Minibinder variants against the ribosomal processing cysteine protease Prp

The target was the ribosomal processing cysteine protease Prp from a Clostridiales bacterium.

Target sequence: MIRVFVQYGQDGLIREFAVKGHAGHGEAGRDIVCAAVSAVAQTAVIGLTDVVGICPKMVQKDGLLHCILPDGMSEREQAMAGTVLRTMFAGLKSIKCGYPNLLSIVEREVD

Starting binder sequence: SDEVEELREEFDEIIDFGDVKSLRNFFRFEFEEFEEEIDSEEFDEALEKLAKADDKEAIREAADKAFDILAQ

Co-folded model of the target and the binder:
Amino acid sequence: MIRVFVQYGQDGLIREFAVKGHAGHGEAGRDIVCAAVSAVAQTAVIGLTDVVGICPKMVQKDGLLHCILPDGMSEREQAMAGTVLRTMFAGLKSIKCGYPNLLSIVEREVD
Amino acid sequence: SDEVEELREEFDEIIDFGDVKSLRNFFRFEFEEFEEEIDSEEFDEALEKLAKADDKEAIREAADKAFDILAQ
Repeated sequence: MIRVFVQYGQDGLIREFAVKGHAGHGEAGRDIVCAAVSAVAQTAVIGLTDVVGICPKMVQKDGLLHCILPDGMSEREQAMAGTVLRTMFAGLKSIKCGYPNLLSIVEREVD
Repeated sequence: SDEVEELREEFDEIIDFGDVKSLRNFFRFEFEEFEEEIDSEEFDEALEKLAKADDKEAIREAADKAFDILAQ
């Protein structure tokens, strides 16, 4: 199962996400779902770096992508990063709708 | 196991650059995946301490306890 973690800041913007694990057995649907999730998450990171122009904290290895937005972003950068990450999350939720047994999504808010 | 060691490596990579609230919530998310695999009151106590941690030292202490239990 692929596990998705999304954390919101007090401003309601996504500040952090992680994508972990594999979709399960080596069945054909598993490979497609893993590729789709990876493409959506990787495109979001590219959006942050190449379009917004920020440098998130990243851990990336086999079966793990963890991205944390940097401190000190301007209001414009926060709005742009928020749009990128909400777009990513909408894409991940769409994949979950098609393959509900292969993705788990957890959303957290800071206290 | 390999999963526990990978999580410990990630913890060491991010403990210095995440903020307290973010680290607390992320490692709660990670450790909660093991709750159904581990029937341990000590593990549950470590997770409760993690949820209440107010600084990075408290996070490290609670996480180290959780890692030690998972490594058994």

All structures and outcomes described here were computed, and none came from a binding experiment.

The first variant changed the binder's glutamate 6 to lysine. Glu6, in helix 1, only grazed the target's Lys61. The variant ranked about level with the starting design, which remained the parent, the best design so far. The new lysine brushed the target's Asp62, and the binder's Asn25 lost some contacts while its Ser22 gained a hydrogen bond. Position 6 probably sat too far out for its charge to matter.

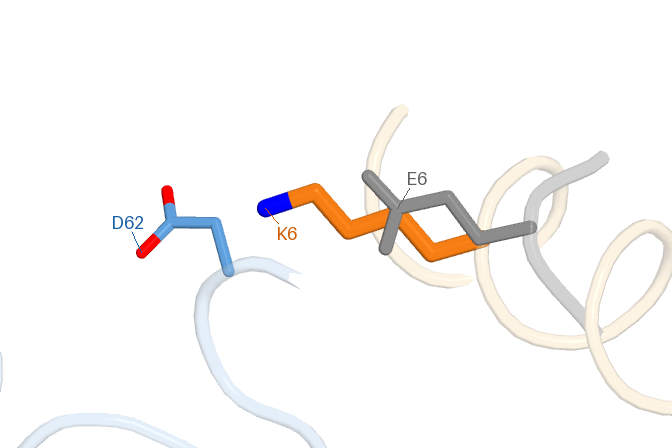
Glutamate 6 to lysine near the target's Asp62, with the old side chain in gray, the new one in orange and target residues in blue. Dashes in these pictures mark polar contacts in a single prediction; the text counts only contacts that most of the models share.

The next variant combined leucine 7 to glutamine with asparagine 25 to tryptophan. Leu7 had only marginal contact with the target's Lys20, while Asn25, in helix 2, hydrogen bonded to the target's Gln7 and the backbone of Glu109. The pair was predicted to bind worse and was dropped. No reliable pose emerged. A bulky indole may not have fitted the small polar site, but the glutamine could also have been responsible.

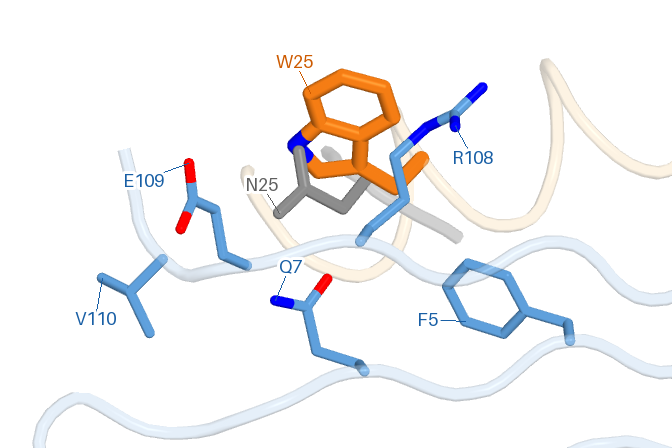
Asparagine 25 to tryptophan, with the target's Phe5, Gln7, Arg108, Glu109 and Val110.

Phenylalanine 26 to leucine altered a helix 2 residue that rested against the target's Phe5 and His66. The ranking hardly moved, and the parent was kept. In a shifted pose, Leu26 touched the target's Leu64 and His66. The binder's Ser22 and Asn25 gained contacts while helix 1 lost some, so the rearrangement may have compensated for the smaller hydrophobic side chain.

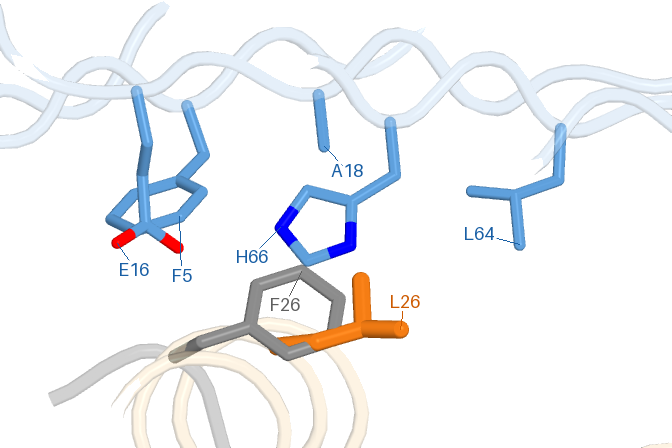
Phenylalanine 26 to leucine among the target's Phe5, Ala18, Leu64 and His66.

Glutamate 30 to aspartate shortened a helix 2 side chain that formed salt bridges with the target's Arg3 and Lys20 and also lay against Lys20. This variant ranked worse and was set aside. Its placement on the target was uncertain. Since the charge was unchanged, the likely cause was shorter reach or aspartate's poorer fit in a helix.

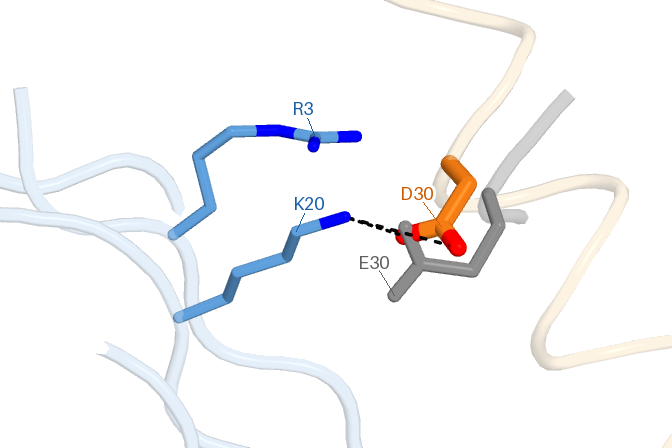
Glutamate 30 to aspartate beside the target's Arg3 and Lys20.

Leucine 7 to glutamine was then tried with glutamate 13 to tyrosine and phenylalanine 29 to leucine. Leu7 skimmed the target's Lys20, Glu13 leaned on Val59, and Phe29 covered Arg3, Phe5 and Val106. Predicted binding was weaker, so the parent stood. The model gave no dependable complex. Losing the broad ring at position 29 was a plausible cause, though the mutations could not be separated.

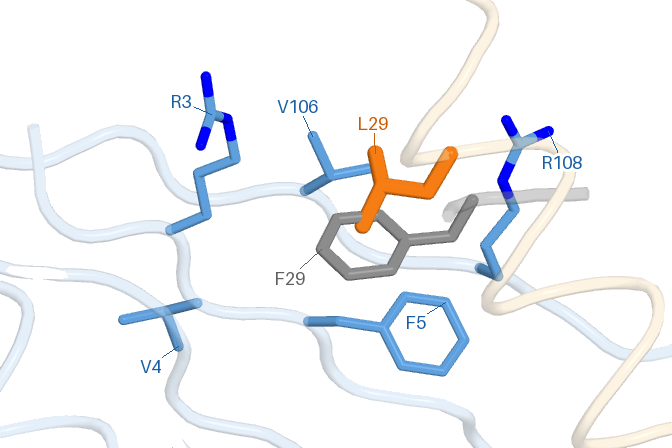
Phenylalanine 29 to leucine, with the target's Arg3, Val4, Phe5 and Val106.

Another variant carried glutamate 3 to proline, glutamate 10 to threonine and glutamate 30 to glutamine. Glu3 had no lasting contact with the target. Glu10 paired with the target's Lys20, touched Leu64 and hydrogen bonded to His66, and Glu30 bridged Arg3 and Lys20. The combination ranked below the parent and was discarded. It yielded no trustworthy pose. Removing both acids near the target's Lys20 may have been costly, and the proline may have disturbed the start of helix 1.

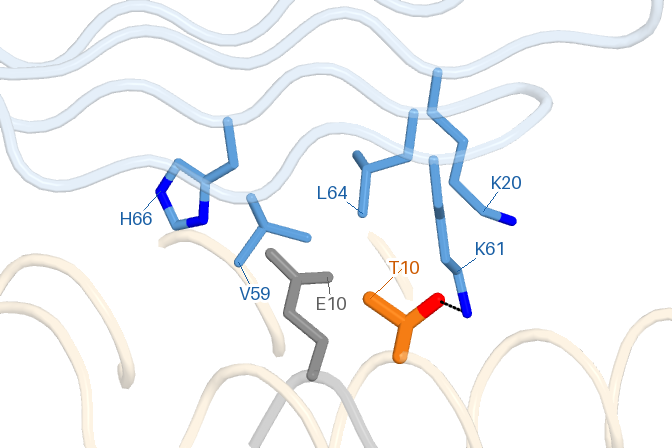
Glutamate 10 to threonine near the target's Lys20, Lys61, Leu64 and His66.

Glutamate 33 to lysine reversed the charge of a helix 2 residue that lay along the target's Arg3 and formed a salt bridge with it. Predicted binding was essentially unchanged, and the mutation was not kept. Lys33 still lay against Arg3 despite their like charges, suggesting that this salt bridge contributed little.

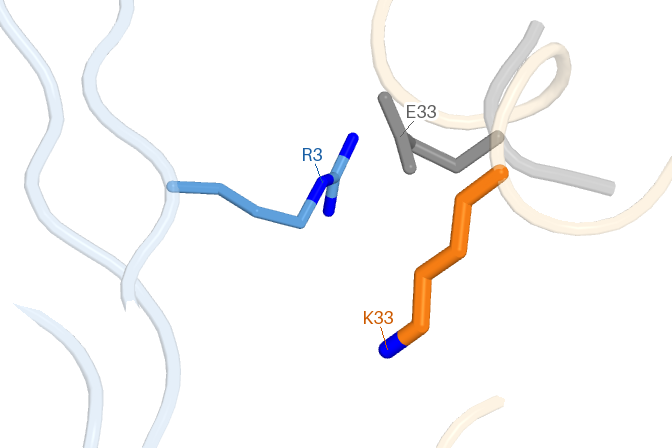
Glutamate 33 to lysine next to the target's Arg3.

Asparagine 25 to serine trimmed the side chain that bonded to the target's Gln7 and Glu109 backbone. The variant ranked about the same, leaving the parent in place. Ser25 gave up the backbone bond but kept the hydrogen bond to Gln7, which was apparently enough.

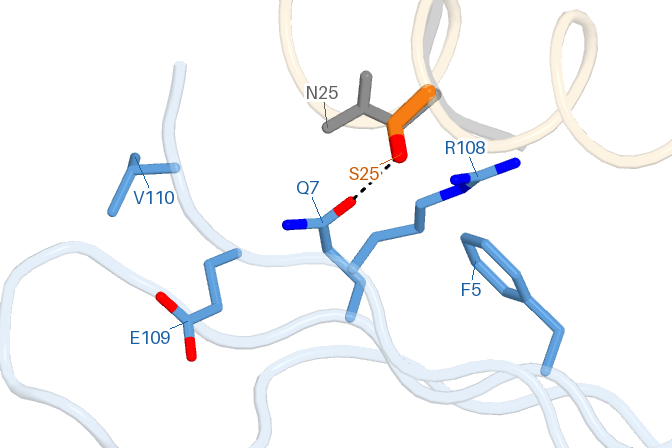
Asparagine 25 to serine, with the target's Gln7, Arg108 and Glu109.

Glutamate 33 to tyrosine put a neutral ring in place of the acid paired with the target's Arg3. This design was predicted to bind better and became the parent. Tyr33 lay against Arg3 without a salt bridge, and in later modelling of this design it also touched and hydrogen bonded to the target's His22. An aromatic face can pair well with arginine, which may have helped.

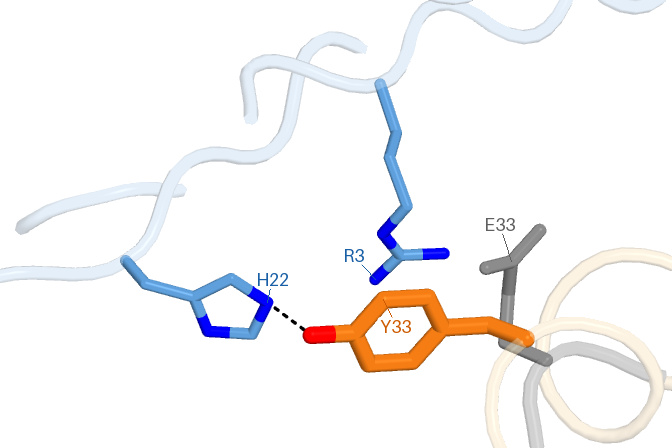
Glutamate 33 to tyrosine, with the target's Arg3 and His22.

The Tyr33 parent received phenylalanine 17 to isoleucine, lysine 21 to serine and phenylalanine 67 to leucine. Phe17, in helix 1, sat on the target's Lys57 and Ile68. Lys21, in helix 2, touched the target's Val110 and Asp111, and Phe67, in helix 4, made no consistent contact. The ranking improved, and all three mutations were carried forward.

Ile17 kept the same neighbors and added a backbone hydrogen bond to the target's Lys57. Ser21 stayed against Val110 and bonded to the Asp111 backbone, while Leu67 remained off the interface. Elsewhere, the binder's Ile14 reached the target's His66 as Glu10 lost its bond there, Ser22 bonded to the target's Glu16, and Arg24 paired with Asp111. Smaller side chains may have let the helices settle closer, but no single mutation could be credited.

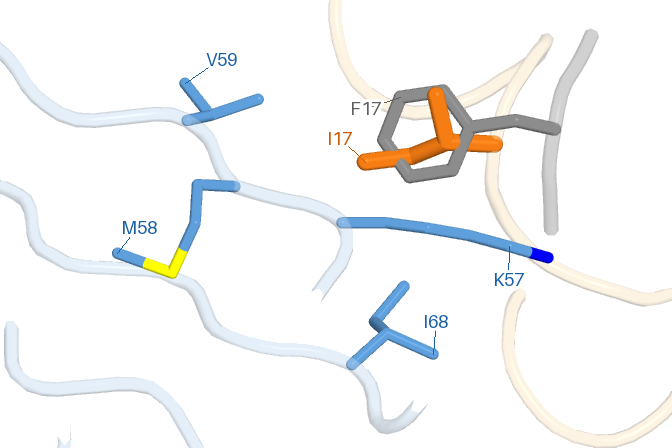
Phenylalanine 17 to isoleucine beside the target's Lys57, Met58, Val59 and Ile68.

Tyrosine 33 to glutamate was paired with lysine 49 to glutamate. Tyr33 contacted the target's Arg3 and His22, whereas Lys49, in helix 3, had no regular partner on the target. The variant ranked better and took over as parent. Glu33 regained its salt bridge with Arg3, and Glu49 stayed out of contact. The contacts did not explain the gain, since replacing Glu33 had helped earlier. The changed background or the more negative overall charge may have mattered, so the result did not establish glutamate as better than tyrosine.

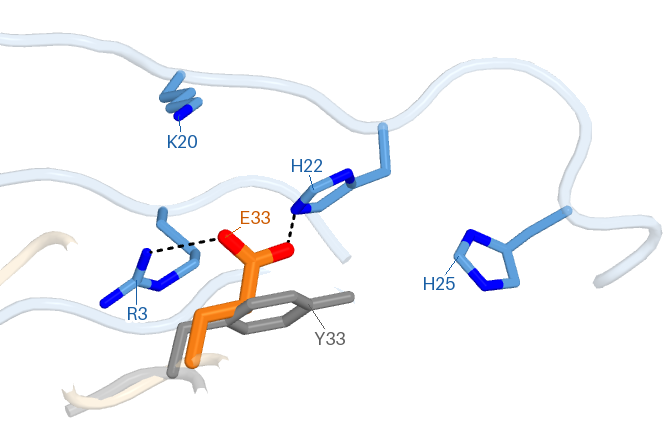
Tyrosine 33 to glutamate, with the target's Arg3, Lys20, His22 and His25.

Asparagine 25 to alanine followed. In this parent, Asn25 nestled among the target's Phe5, Gln7 and Arg108 and hydrogen bonded to Gln7 and the Glu109 backbone. The alanine variant was predicted to bind worse and was not retained. Ala25 still touched Phe5 and Arg108 but made neither bond, and the binder's Ser21 lost its bond to the target's Asp111. Because serine had been tolerated, albeit in an earlier parent, the hydrogen bond to Gln7 seemed the important feature.

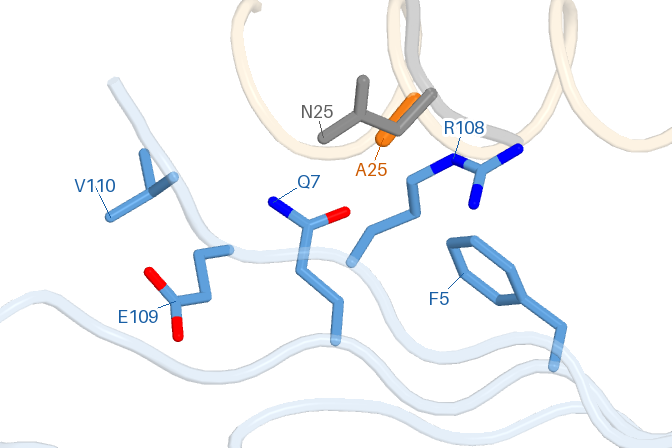
Asparagine 25 to alanine, with the target's Phe5, Gln7, Arg108 and Glu109.

Phenylalanine 26 to valine and glutamate 30 to valine were made together. Phe26 spanned the target's Phe5, Ala18 and His66, and Glu30 paired with Arg3 and Lys20. The variant ranked far worse, and the parent was unchanged. Of those target residues, Val26 reached only His66, and Val30 only touched Lys20. Short, branched side chains probably covered too little of the target's strands and may have weakened helix 2, though each one's share was unknown.

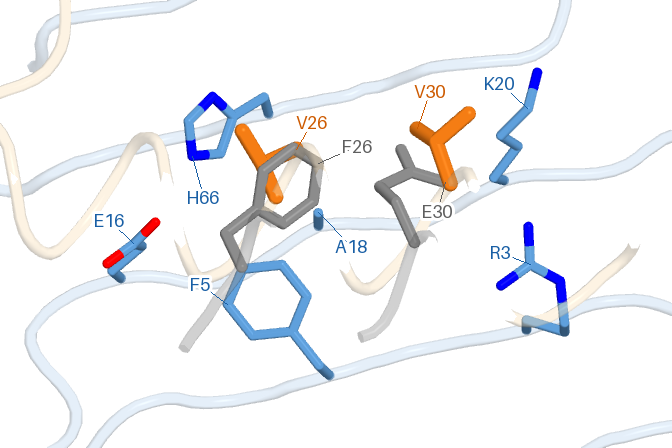
Phenylalanine 26 to valine and glutamate 30 to valine, with the target's Arg3, Phe5, Ala18, Lys20 and His66.

Leucine 7 to alanine, isoleucine 14 to proline and phenylalanine 29 to tryptophan made up the next variant. Leu7 scarcely reached the target's Lys20, and Ile14 rested on Val59 and His66. Phe29 lay across the target's Arg3, Val4, Phe5 and Val106, with a backbone hydrogen bond to Arg3. Predicted binding fell sharply, and the variant was dropped. It could not be placed reliably on the target. Proline lacks the amide hydrogen that a helix needs, making its position inside helix 1 the leading suspect.

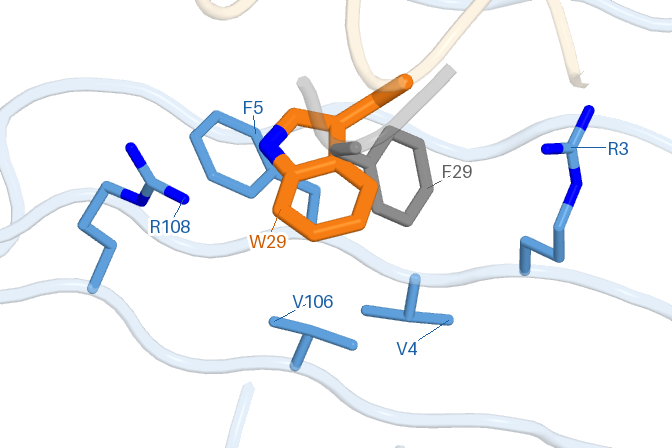
Phenylalanine 29 to tryptophan near the target's Arg3, Val4, Phe5, Val106 and Arg108.

Phenylalanine 26 to proline and phenylalanine 29 to glutamine replaced both rings that flanked the target's Phe5. Phe26 also touched the target's Ala18 and His66, and Phe29 touched Arg3, Val4 and Val106. This pair ranked far below the parent and was abandoned. No convincing pose was found. The mutations removed much of the hydrophobic contact surface and probably distorted helix 2 as well.

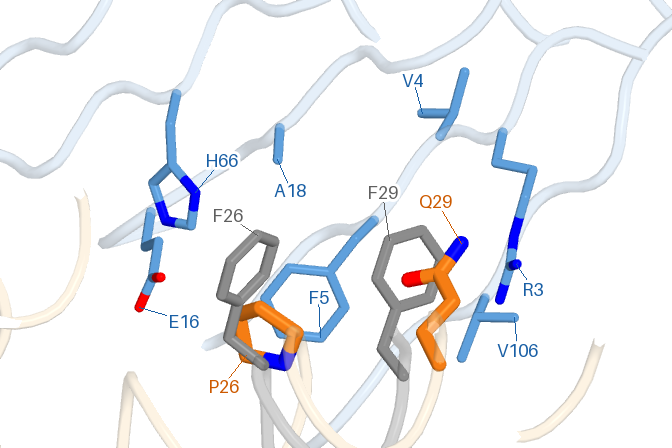
Phenylalanine 26 to proline and phenylalanine 29 to glutamine, with the target's Arg3, Phe5, Ala18, His66 and Val106.

Phenylalanine 29 to tryptophan was then tested alone, enlarging the ring over the target's Arg3, Val4, Phe5 and Val106. The ranking was about the same, so the parent kept phenylalanine. Trp29 preserved those contacts and the backbone bond, and extended to the target's Ala18. The site evidently had room for either aromatic. This pointed to Pro14, Ala7 or both as the cause of the large loss in the earlier variant containing Trp29.

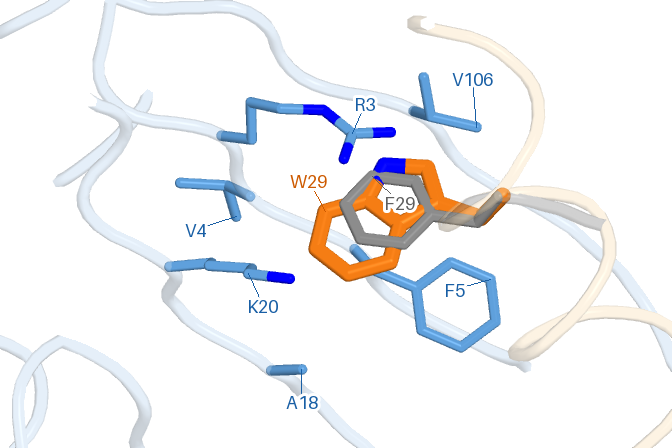
Phenylalanine 29 to tryptophan, with the target's Arg3, Phe5, Ala18, Lys20 and Val106.

Glutamate 30 to tryptophan exchanged the acid that bridged the target's Arg3 and Lys20 for a large aromatic. The variant was predicted to bind better and became the parent. Trp30 lay against Lys20. Its salt bridges were gone, as were those from the binder's Glu10 to Lys20 and Glu32 to Arg108. In helix 1, Glu10, Ile14 and Ile17 gained contact with the target's Lys61, Leu64 and Met58, respectively. An indole can cover a lysine's hydrocarbon chain and interact with its charge. Together with the aspartate result, this suggested that reach and surface mattered more here than negative charge.

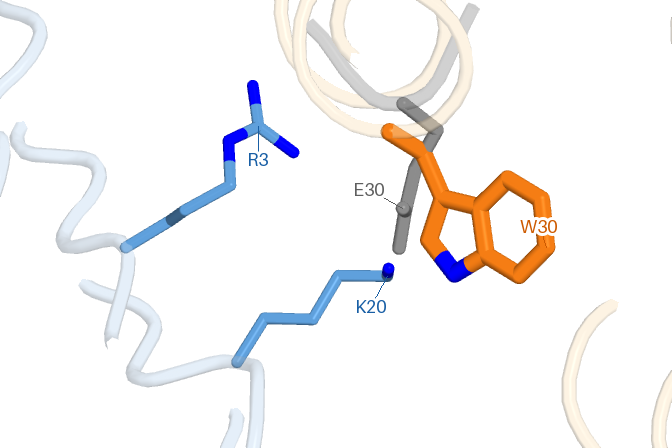
Glutamate 30 to tryptophan beside the target's Arg3 and Lys20.

The Trp30 variant was the best design overall, ranking far better than the start with a confidently predicted interface. It carried phenylalanine 17 to isoleucine, lysine 21 to serine, glutamate 30 to tryptophan, lysine 49 to glutamate and phenylalanine 67 to leucine, with position 33 back at glutamate.

Final binder sequence: SDEVEELREEFDEIIDIGDVSSLRNFFRFWFEEFEEEIDSEEFDEALEELAKADDKEAIREAADKALDILAQ

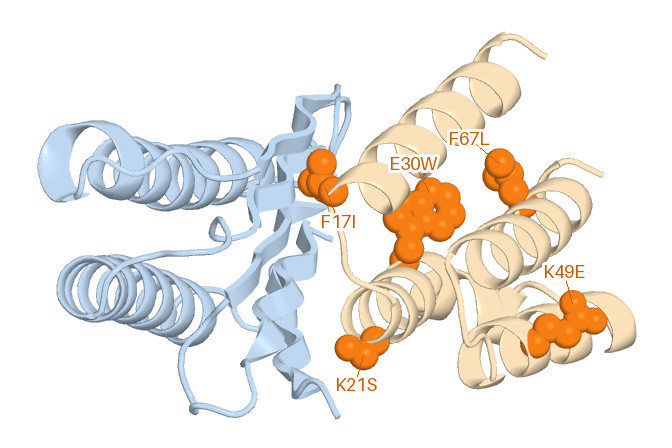
The whole final complex, with the target in pale blue, the binder in pale orange and side chains that differ from the start as orange spheres.

For this target, the predictions favored two intact helices laid across its strands. On the binder's helix 2, they favored a large hydrophobic residue at 26 over the target's Phe5, Ala18 and His66, an aromatic at 29 over Arg3, Phe5 and Val106, and tryptophan at 30 against Lys20. Position 25 was best served by a small polar side chain able to hydrogen bond to the target's Gln7. On helix 1, the best design had isoleucines at 14 and 17 covering the target's Val59, Leu64 and Ile68, and glutamates at 10 and 13 beside Lys61, although none of these was tested alone. Binder positions 6 and 33 tolerated charge reversal.

The predictions argued against alanine at 25 and aspartate at 30. With less certainty, because they came in combinations, they also disfavored prolines within the contacting helices, valines at 26 and 30, tryptophan at 25, loss of the ring at 29 and replacement of Leu7. Overall, they favored covering the target's hydrophobic strand surface and the long side chains of its basic residues over preserving every salt bridge.